The starting design was a nanobody set against a helix-turn-helix type 3 domain protein from Candidatus Magnetomorum sp. HK-1.

Target sequence: MTSAQIQYELKRKGVSQKDIAKRCDVSATTISKVINHSMISHRIMKAIANAIDKDYKSVFSDYYENSV

Starting nanobody: QVQLQESGGGLVQAGGSLRLSCAASGRAISLYDIGWFRQAPGKEREFVAAINWLLGDTKYVDSVKGRFTISRDNSKNTVYLEMNSLKPEDTAVYYCGAGRDPDRRWDLEGAYDYWGQGTQVTVSS

Predicted complex (target, then binder):
Amino acid sequence: MTSAQIQYELKRKGVSQKDIAKRCDVSATTISKVINHSMISHRIMKAIANAIDKDYKSVFSDYYENSV
Amino acid sequence: QVQLQESGGGLVQAGGSLRLSCAASGRAISLYDIGWFRQAPGKEREFVAAINWLLGDTKYVDSVKGRFTISRDNSKNTVYLEMNSLKPEDTAVYYCGAGRDPDRRWDLEGAYDYWGQGTQVTVSS
């Protein structure tokens, strides 16, 4: 998923990047970097995907795999 | 605001299995910790298991480790408690709770702001 798609889904769920940062004990900048594909973190990618009710390998498929 | 509904309780023989469900509804439910507690007649409510929805981390009371498994299904907004090798001492009303405690004190009732009405589990010998 693109950064814009991820941000749309977060807004739909009523979950802010700051909320995720607080629950993960990281900075909001760290969350932003992972959403924008600027940083790789398995833990944070899973958290973002769980916040939007999607599989993390599907959300971040460009990193994990582009095929089924 | 979060609403919780337990289901899946019943009567089972010792050594049997049950799966409890905690159906959650509310905005931003993924930011909550979900915990299972149980209360036998005449006793205080005790911690059983908890899961951090967002991170998937879990905690169990020692007496259920290896027998009980907590999990979540994001597509159904539901947390499950799989209970195997059930014993008569597991007989209780099981409650699920939801909370956003900053210190993540998962084993404390006070860490949870919302509760279900409970489901009865009865284990016969």

Residues are numbered sequentially along each chain, not by an antibody scheme. All structures and binding effects described here were computed, and none was measured.

The binder lay across a mostly helical surface. In CDR1, R27 rested on target G14, A28 made a backbone hydrogen bond with target K13, L31 covered target V15 and D19, and D33 formed a salt bridge with target R23. In CDR2, L54 sat among target I20, R23, A47 and A51, and L55 touched target C24. Framework N74 hydrogen-bonded to target N50. In CDR3, R100 paired with target D19, and R104 bonded to the backbone of target R23. This design was the first reference against which mutants were compared.

## Mutant 1

R27->L + S30->G + L31->M + L55->Y altered the binder residues lying on target G14 (R27), V15 and D19 (L31), and C24 (L55), along with S30, which grazed target V15, N50 and A51. Predicted affinity fell. The mutant could not be placed reliably, and no single replacement could be blamed.

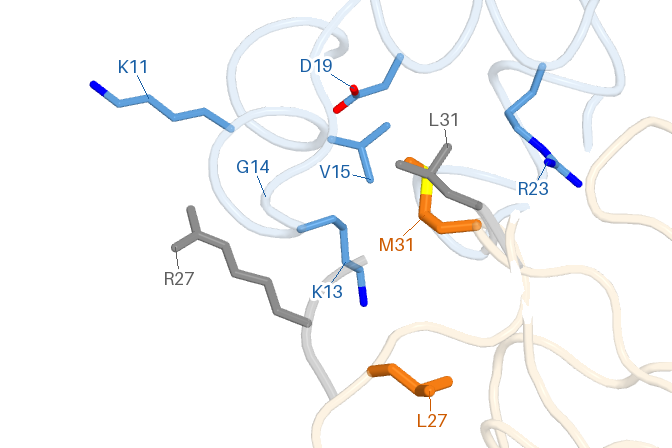
L31->M and R27->L laid onto the reference pose near target G14, V15, D19 and R23, with old side chains gray, new ones orange and target residues blue. Throughout, dashed lines are the polar contacts of just the one model drawn; a bond that most other predictions lack is treated as absent in the text.

## Mutant 2

S30->K put a long, positive side chain where serine had brushed target V15, N50 and A51. Predicted affinity decreased, and the binding position became uncertain. Lysine may have been too large for this spot, or poorly suited to its partly nonpolar surroundings.

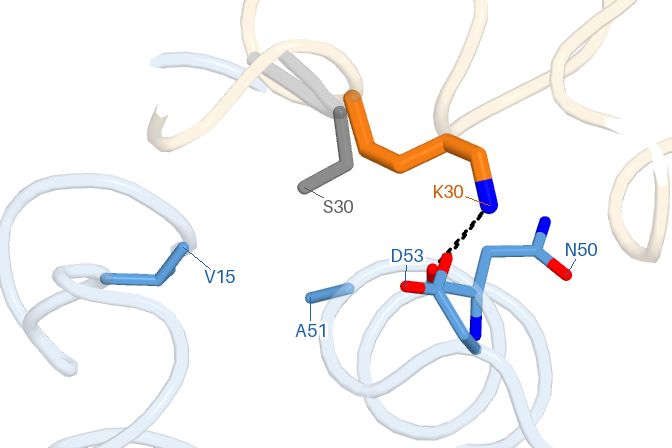
S30->K beside target V15, N50, A51 and D53.

## Mutant 3

R27->N + S30->L shortened the residue on target G14 and enlarged the serine near target A51. The pair was predicted to diminish binding and gave no dependable pose. Crowding at binder position 30 would fit both this leucine and the earlier lysine, though losing R27 could also have been responsible.

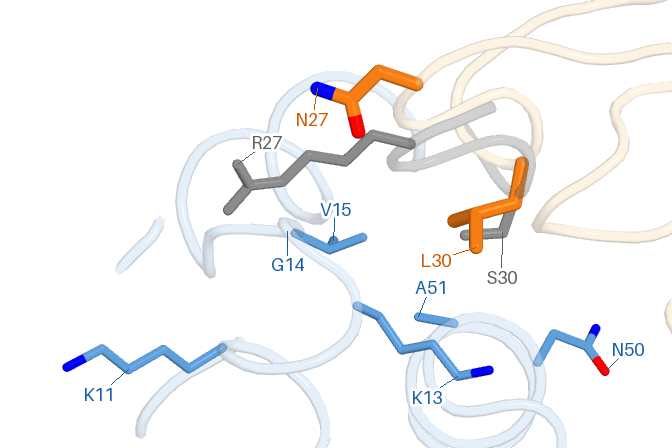
S30->L and R27->N near target K13, G14, V15, N50 and A51.

## Mutant 4

D101->N neutralized a CDR3 residue that only skimmed target R23. Predicted affinity was essentially unchanged, and the reference stayed. The asparagine remained just as peripheral, suggesting that the charge mattered little. Elsewhere, binder R27 gained a hydrogen bond to the backbone of target K11, while binder R100 lost its salt bridge to target D19.

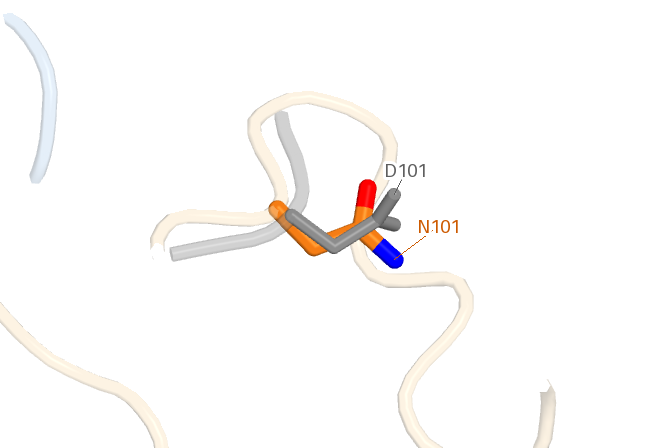
D101->N, with no target residue near enough to draw.

## Mutant 5

W53->L + E109->P replaced a CDR2 tryptophan in faint contact with target N50 and a CDR3 glutamate with no lasting target partner. Predicted affinity rose sharply, and this mutant became the reference.

Binder L53 still only grazed target N50, P109 made no steady contact, and N74 lost its bond to target N50, so the contacts did not explain the gain. A smaller side chain may have let CDR2 settle, or proline may have stiffened CDR3.

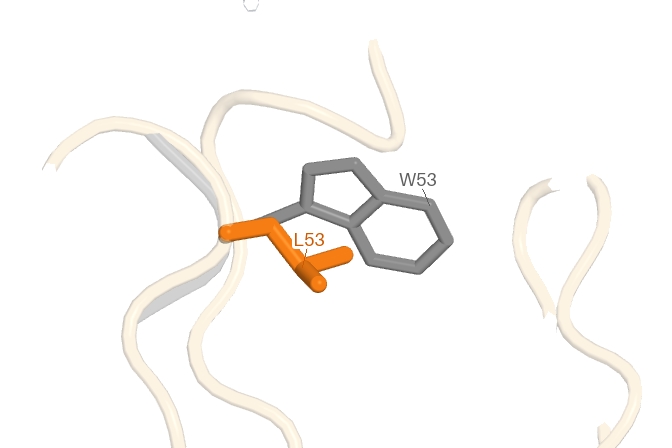
W53->L, with no target residue within drawing range.

## Mutant 6

I29->L + W106->P + L108->R + G110->D changed one CDR1 and three CDR3 residues, none in steady contact with the target. Predicted affinity increased, and all four replacements were carried forward.

The new residues did not engage the target either, but binder framework K76 gained a hydrogen bond to target N50. An indirect effect on loop shape was plausible, with no way to credit one replacement.

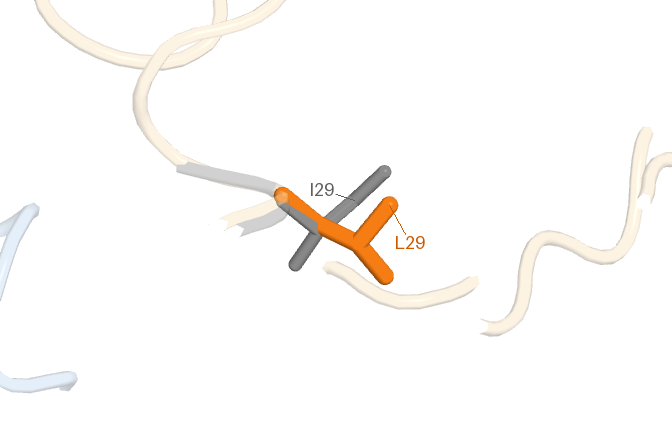
I29->L, with no target residue close enough to show.

## Mutant 7

D33->T removed the CDR1 aspartate that formed a salt bridge with target R23. The replacement was predicted to boost binding and joined the reference.

T33 had no steady target contact, but binder L31 now packed against target R23, and binder S30 against target A51. Binder R100 lost its bridge to target D19 and lay near the like charge of target R23. Binder K76 lost its bond to target N50, and binder L55 its packing on target R43. Releasing the target arginine perhaps allowed a snugger fit: exposed salt bridges often contribute little, because both charges must shed water to pair.

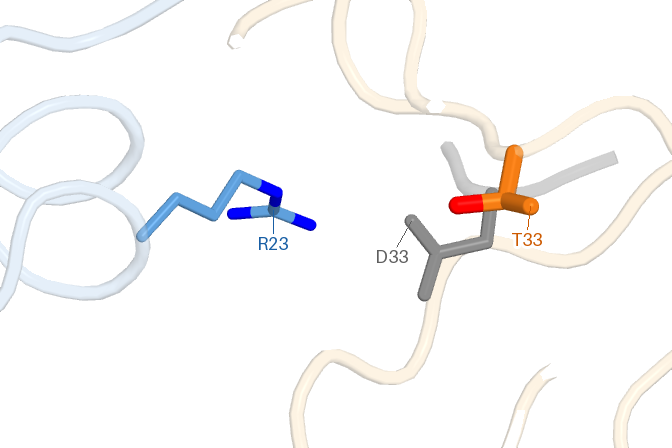
D33->T next to target R23.

## Mutant 8

R27->N + L54->N + L55->A + D103->W reached all three loops. In the current reference, binder R27 bonded to the backbone of target R12, L54 covered target I20, R23, A47 and A51, L55 lightly touched that patch's edge, and D103 paired with target K22.

Predicted affinity fell steeply, and no reliable pose emerged. Putting polar asparagine on a largely nonpolar patch was a likely cost, but the other replacements could have contributed.

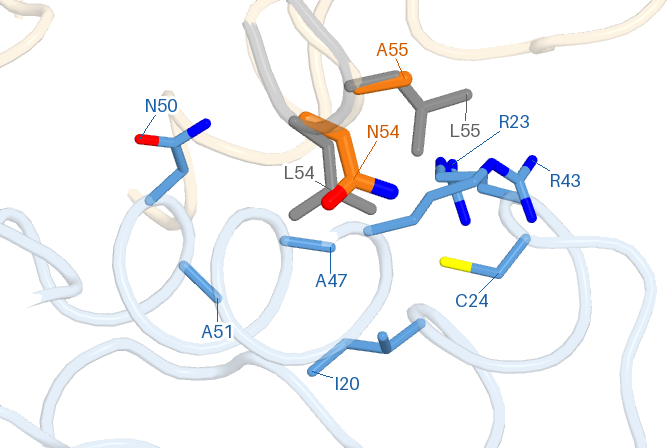
L54->N and L55->A laid onto the reference pose near target I20, R23, C24, A47 and A51.

## Mutant 9

R27->T + S30->N + L31->F + P102->I changed binder residues touching, respectively, the target's R12 backbone, its A51, its V15, D19 and R23, and its K22 and R23. A large decrease in predicted affinity followed, with no trustworthy placement. Larger side chains may have crowded a close-fitting surface, although the loss of R27 confounded that reading.

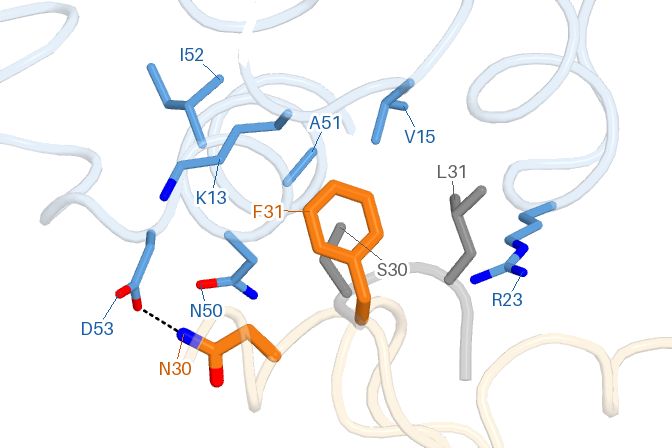
L31->F and S30->N near target V15, R23, N50 and A51.

## Mutant 10

L31->R + L53->N made two binder leucines polar, the first lying on target V15, D19 and R23 and the second just reaching target N50. The combination was predicted to diminish binding greatly, and its pose was unresolved. Arginine might have paired with target D19, but it would also have brought positive charge to target R23 and sacrificed nonpolar packing.

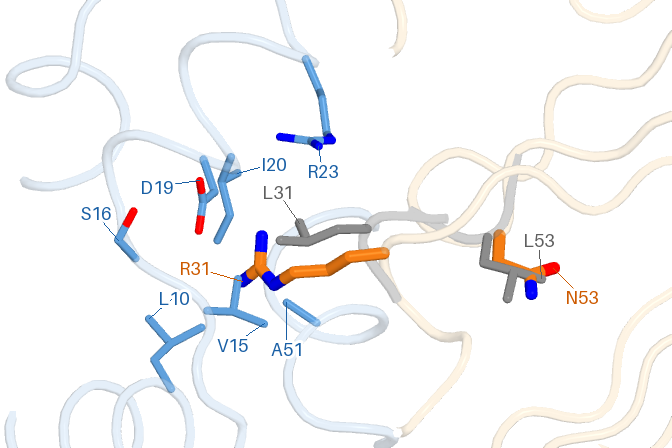
L31->R and L53->N laid onto the reference pose near target V15, D19, I20 and R23.

## Mutant 11

L31->T + L53->M revisited the same leucines, one on target V15, D19 and R23, the other near target N50. Predicted affinity decreased sharply, again without a credible pose. Threonine may have been too short to cover leucine's patch, though methionine's share was unknown.

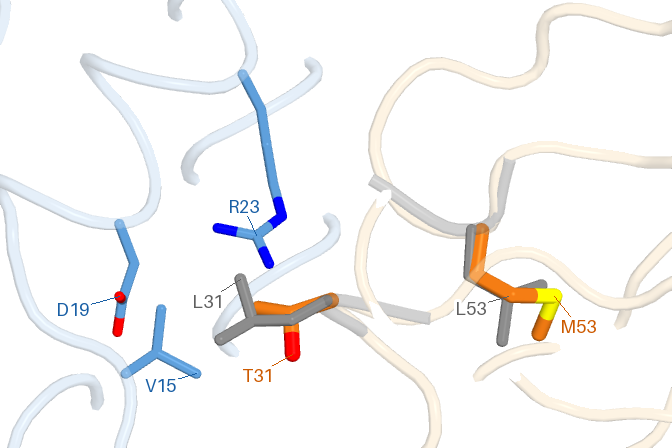
L31->T and L53->M laid onto the reference pose near target V15, D19 and R23.

## Mutant 12

R100->T + D103->N removed two CDR3 charges. R100 had made a backbone hydrogen bond to target R23 while sitting near its positive charge, and D103 had bridged to target K22. Predicted affinity fell markedly, and the mutant found no settled position. Any relief of repulsion was apparently outweighed, perhaps by the lost salt bridge or an altered loop.

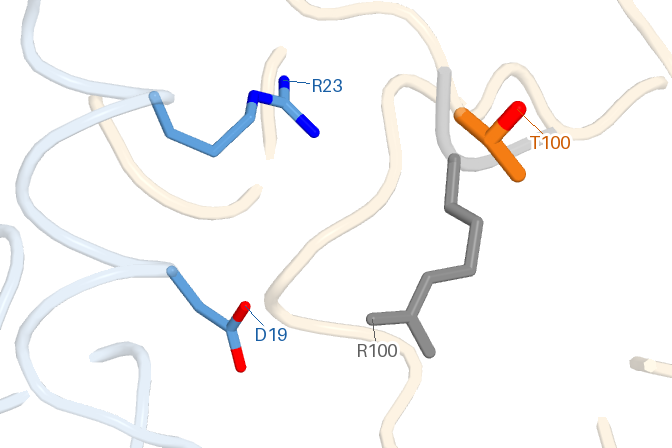
R100->T near target D19 and R23.

## Mutant 13

R27->L alone replaced the arginine bonded to the backbone of target R12. It was predicted to diminish binding substantially.

Leucine packed on target G14, but its side chain could not hydrogen-bond. Binder T33 gained a bond to target R23, and binder R100 moved from that arginine back to target D19, while binder L31 and P102 stopped packing on target R23. R27 therefore seemed to hold the wider interface in register.

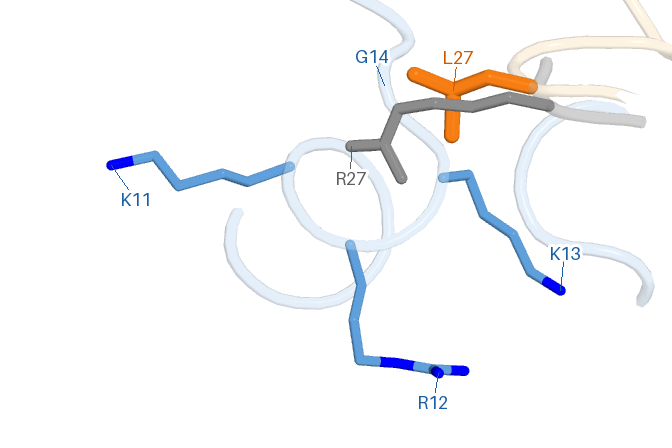
R27->L beside target K11, R12, K13 and G14.

## Mutant 14

L31->I + L53->W + P102->Y + R104->N restored the tryptophan near target N50, reshaped two binder residues packed on target R23, and replaced R104, by then without a steady contact. Predicted affinity fell a long way, and the placement was unreliable. Disturbed packing around target R23 and the returning tryptophan were both plausible causes.

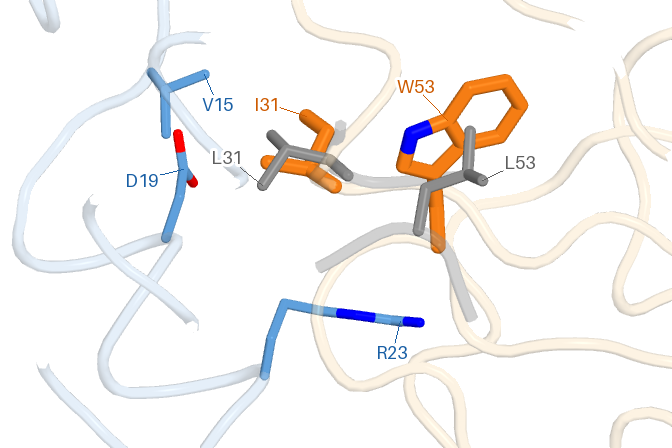
L31->I and L53->W near target V15, D19 and R23.

## Mutant 15

N52->S + D101->N + D103->Y + P109->E changed binder D103, the partner of target K22, and three residues lacking steady target contacts. Predicted affinity decreased.

Binder Y103 merely brushed target K22, the other new residues made no lasting contact, and binder L54 lost its packing on target I20. The broken salt bridge was a likely cost, though undoing P109 may also have mattered.

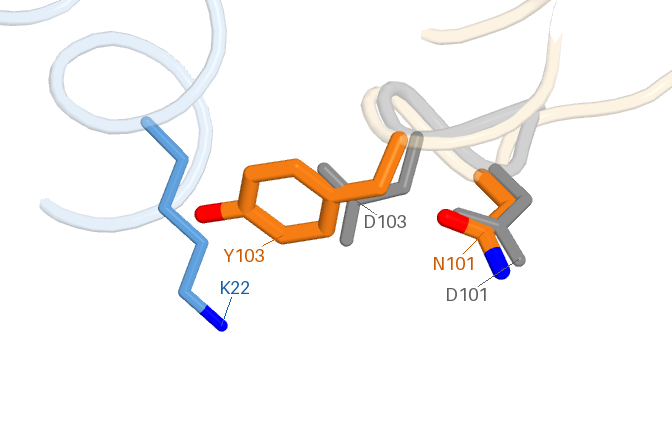
D103->Y and D101->N with target K22.

## Mutant 16

L53->I swapped the binder leucine at the fringe of target N50 for its isomer. Predicted affinity fell, although isoleucine made the same faint contact. The contacts offered no explanation, but branching nearer the backbone may have suited CDR2 less well.

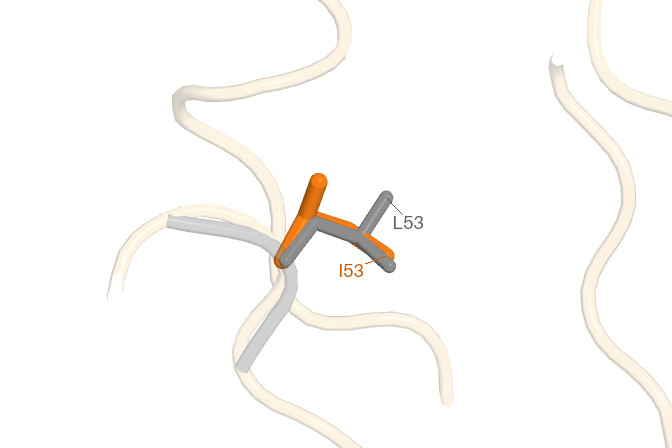
L53->I, with no target residue near enough to appear.

## Mutant 17

S30->F + R100->K enlarged the binder serine packed on target A51 and kept a positive charge beside target R23. Together they were predicted to diminish binding severely, leaving no convincing pose. An aromatic ring probably did not fit at position 30, consistent with the other enlargements there, but the lysine was not tested alone.

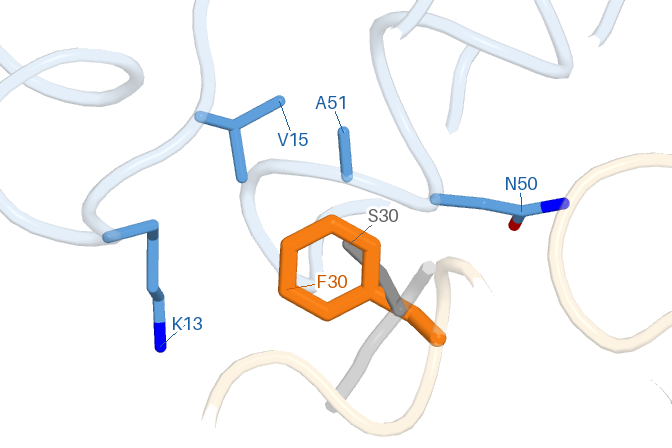
S30->F near target K13, V15, N50 and A51.

## What the predictions favored

The best design was mutant 7, carrying I29->L + D33->T + W53->L + W106->P + L108->R + E109->P + G110->D. Its predicted affinity was far above the starting design's, and its interface was modelled with confidence.

Final nanobody: QVQLQESGGGLVQAGGSLRLSCAASGRALSLYTIGWFRQAPGKEREFVAAINLLLGDTKYVDSVKGRFTISRDNSKNTVYLEMNSLKPEDTAVYYCGAGRDPDRRPDRPDAYDYWGQGTQVTVSS

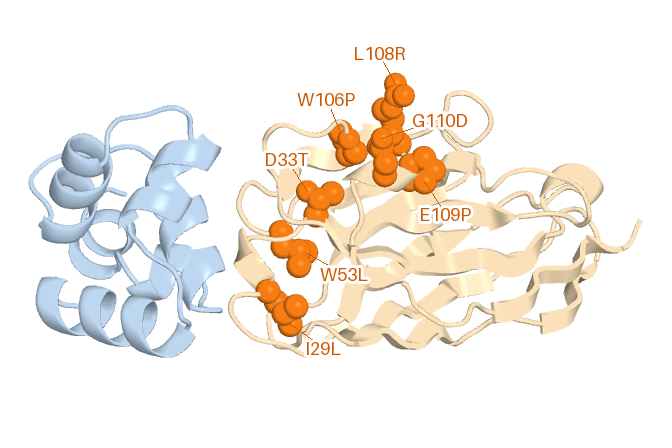
The whole final complex, with the target pale blue, the binder pale orange and side chains that differ from the start as orange spheres.

The predictions favored a binder that covered the target's nonpolar patches and the flank of its R23, with polar contacts at the edges. Binder L31 lay on target V15, D19 and R23, binder L54 on target I20, R23, A47 and A51, and binder P102 on target K22 and R23. Around them, binder R27 and A28 held the backbone of target R12 and K13, framework R72 bonded to target N50, R100 bonded through its backbone to target R23, and D103 paired with target K22.

Single replacements gave the firmest guidance on the binder: arginine over leucine at 27, small serine over lysine at 30, threonine over aspartate at 33, and leucine over isoleucine at 53. Support for leucines at 31 and 54, proline at 102, arginine at 100 and an acid at 103 came only from combined mutants. The predictions argued against adding bulk at 30, making the packing leucines polar, or restoring the salt bridge from position 33 to target R23.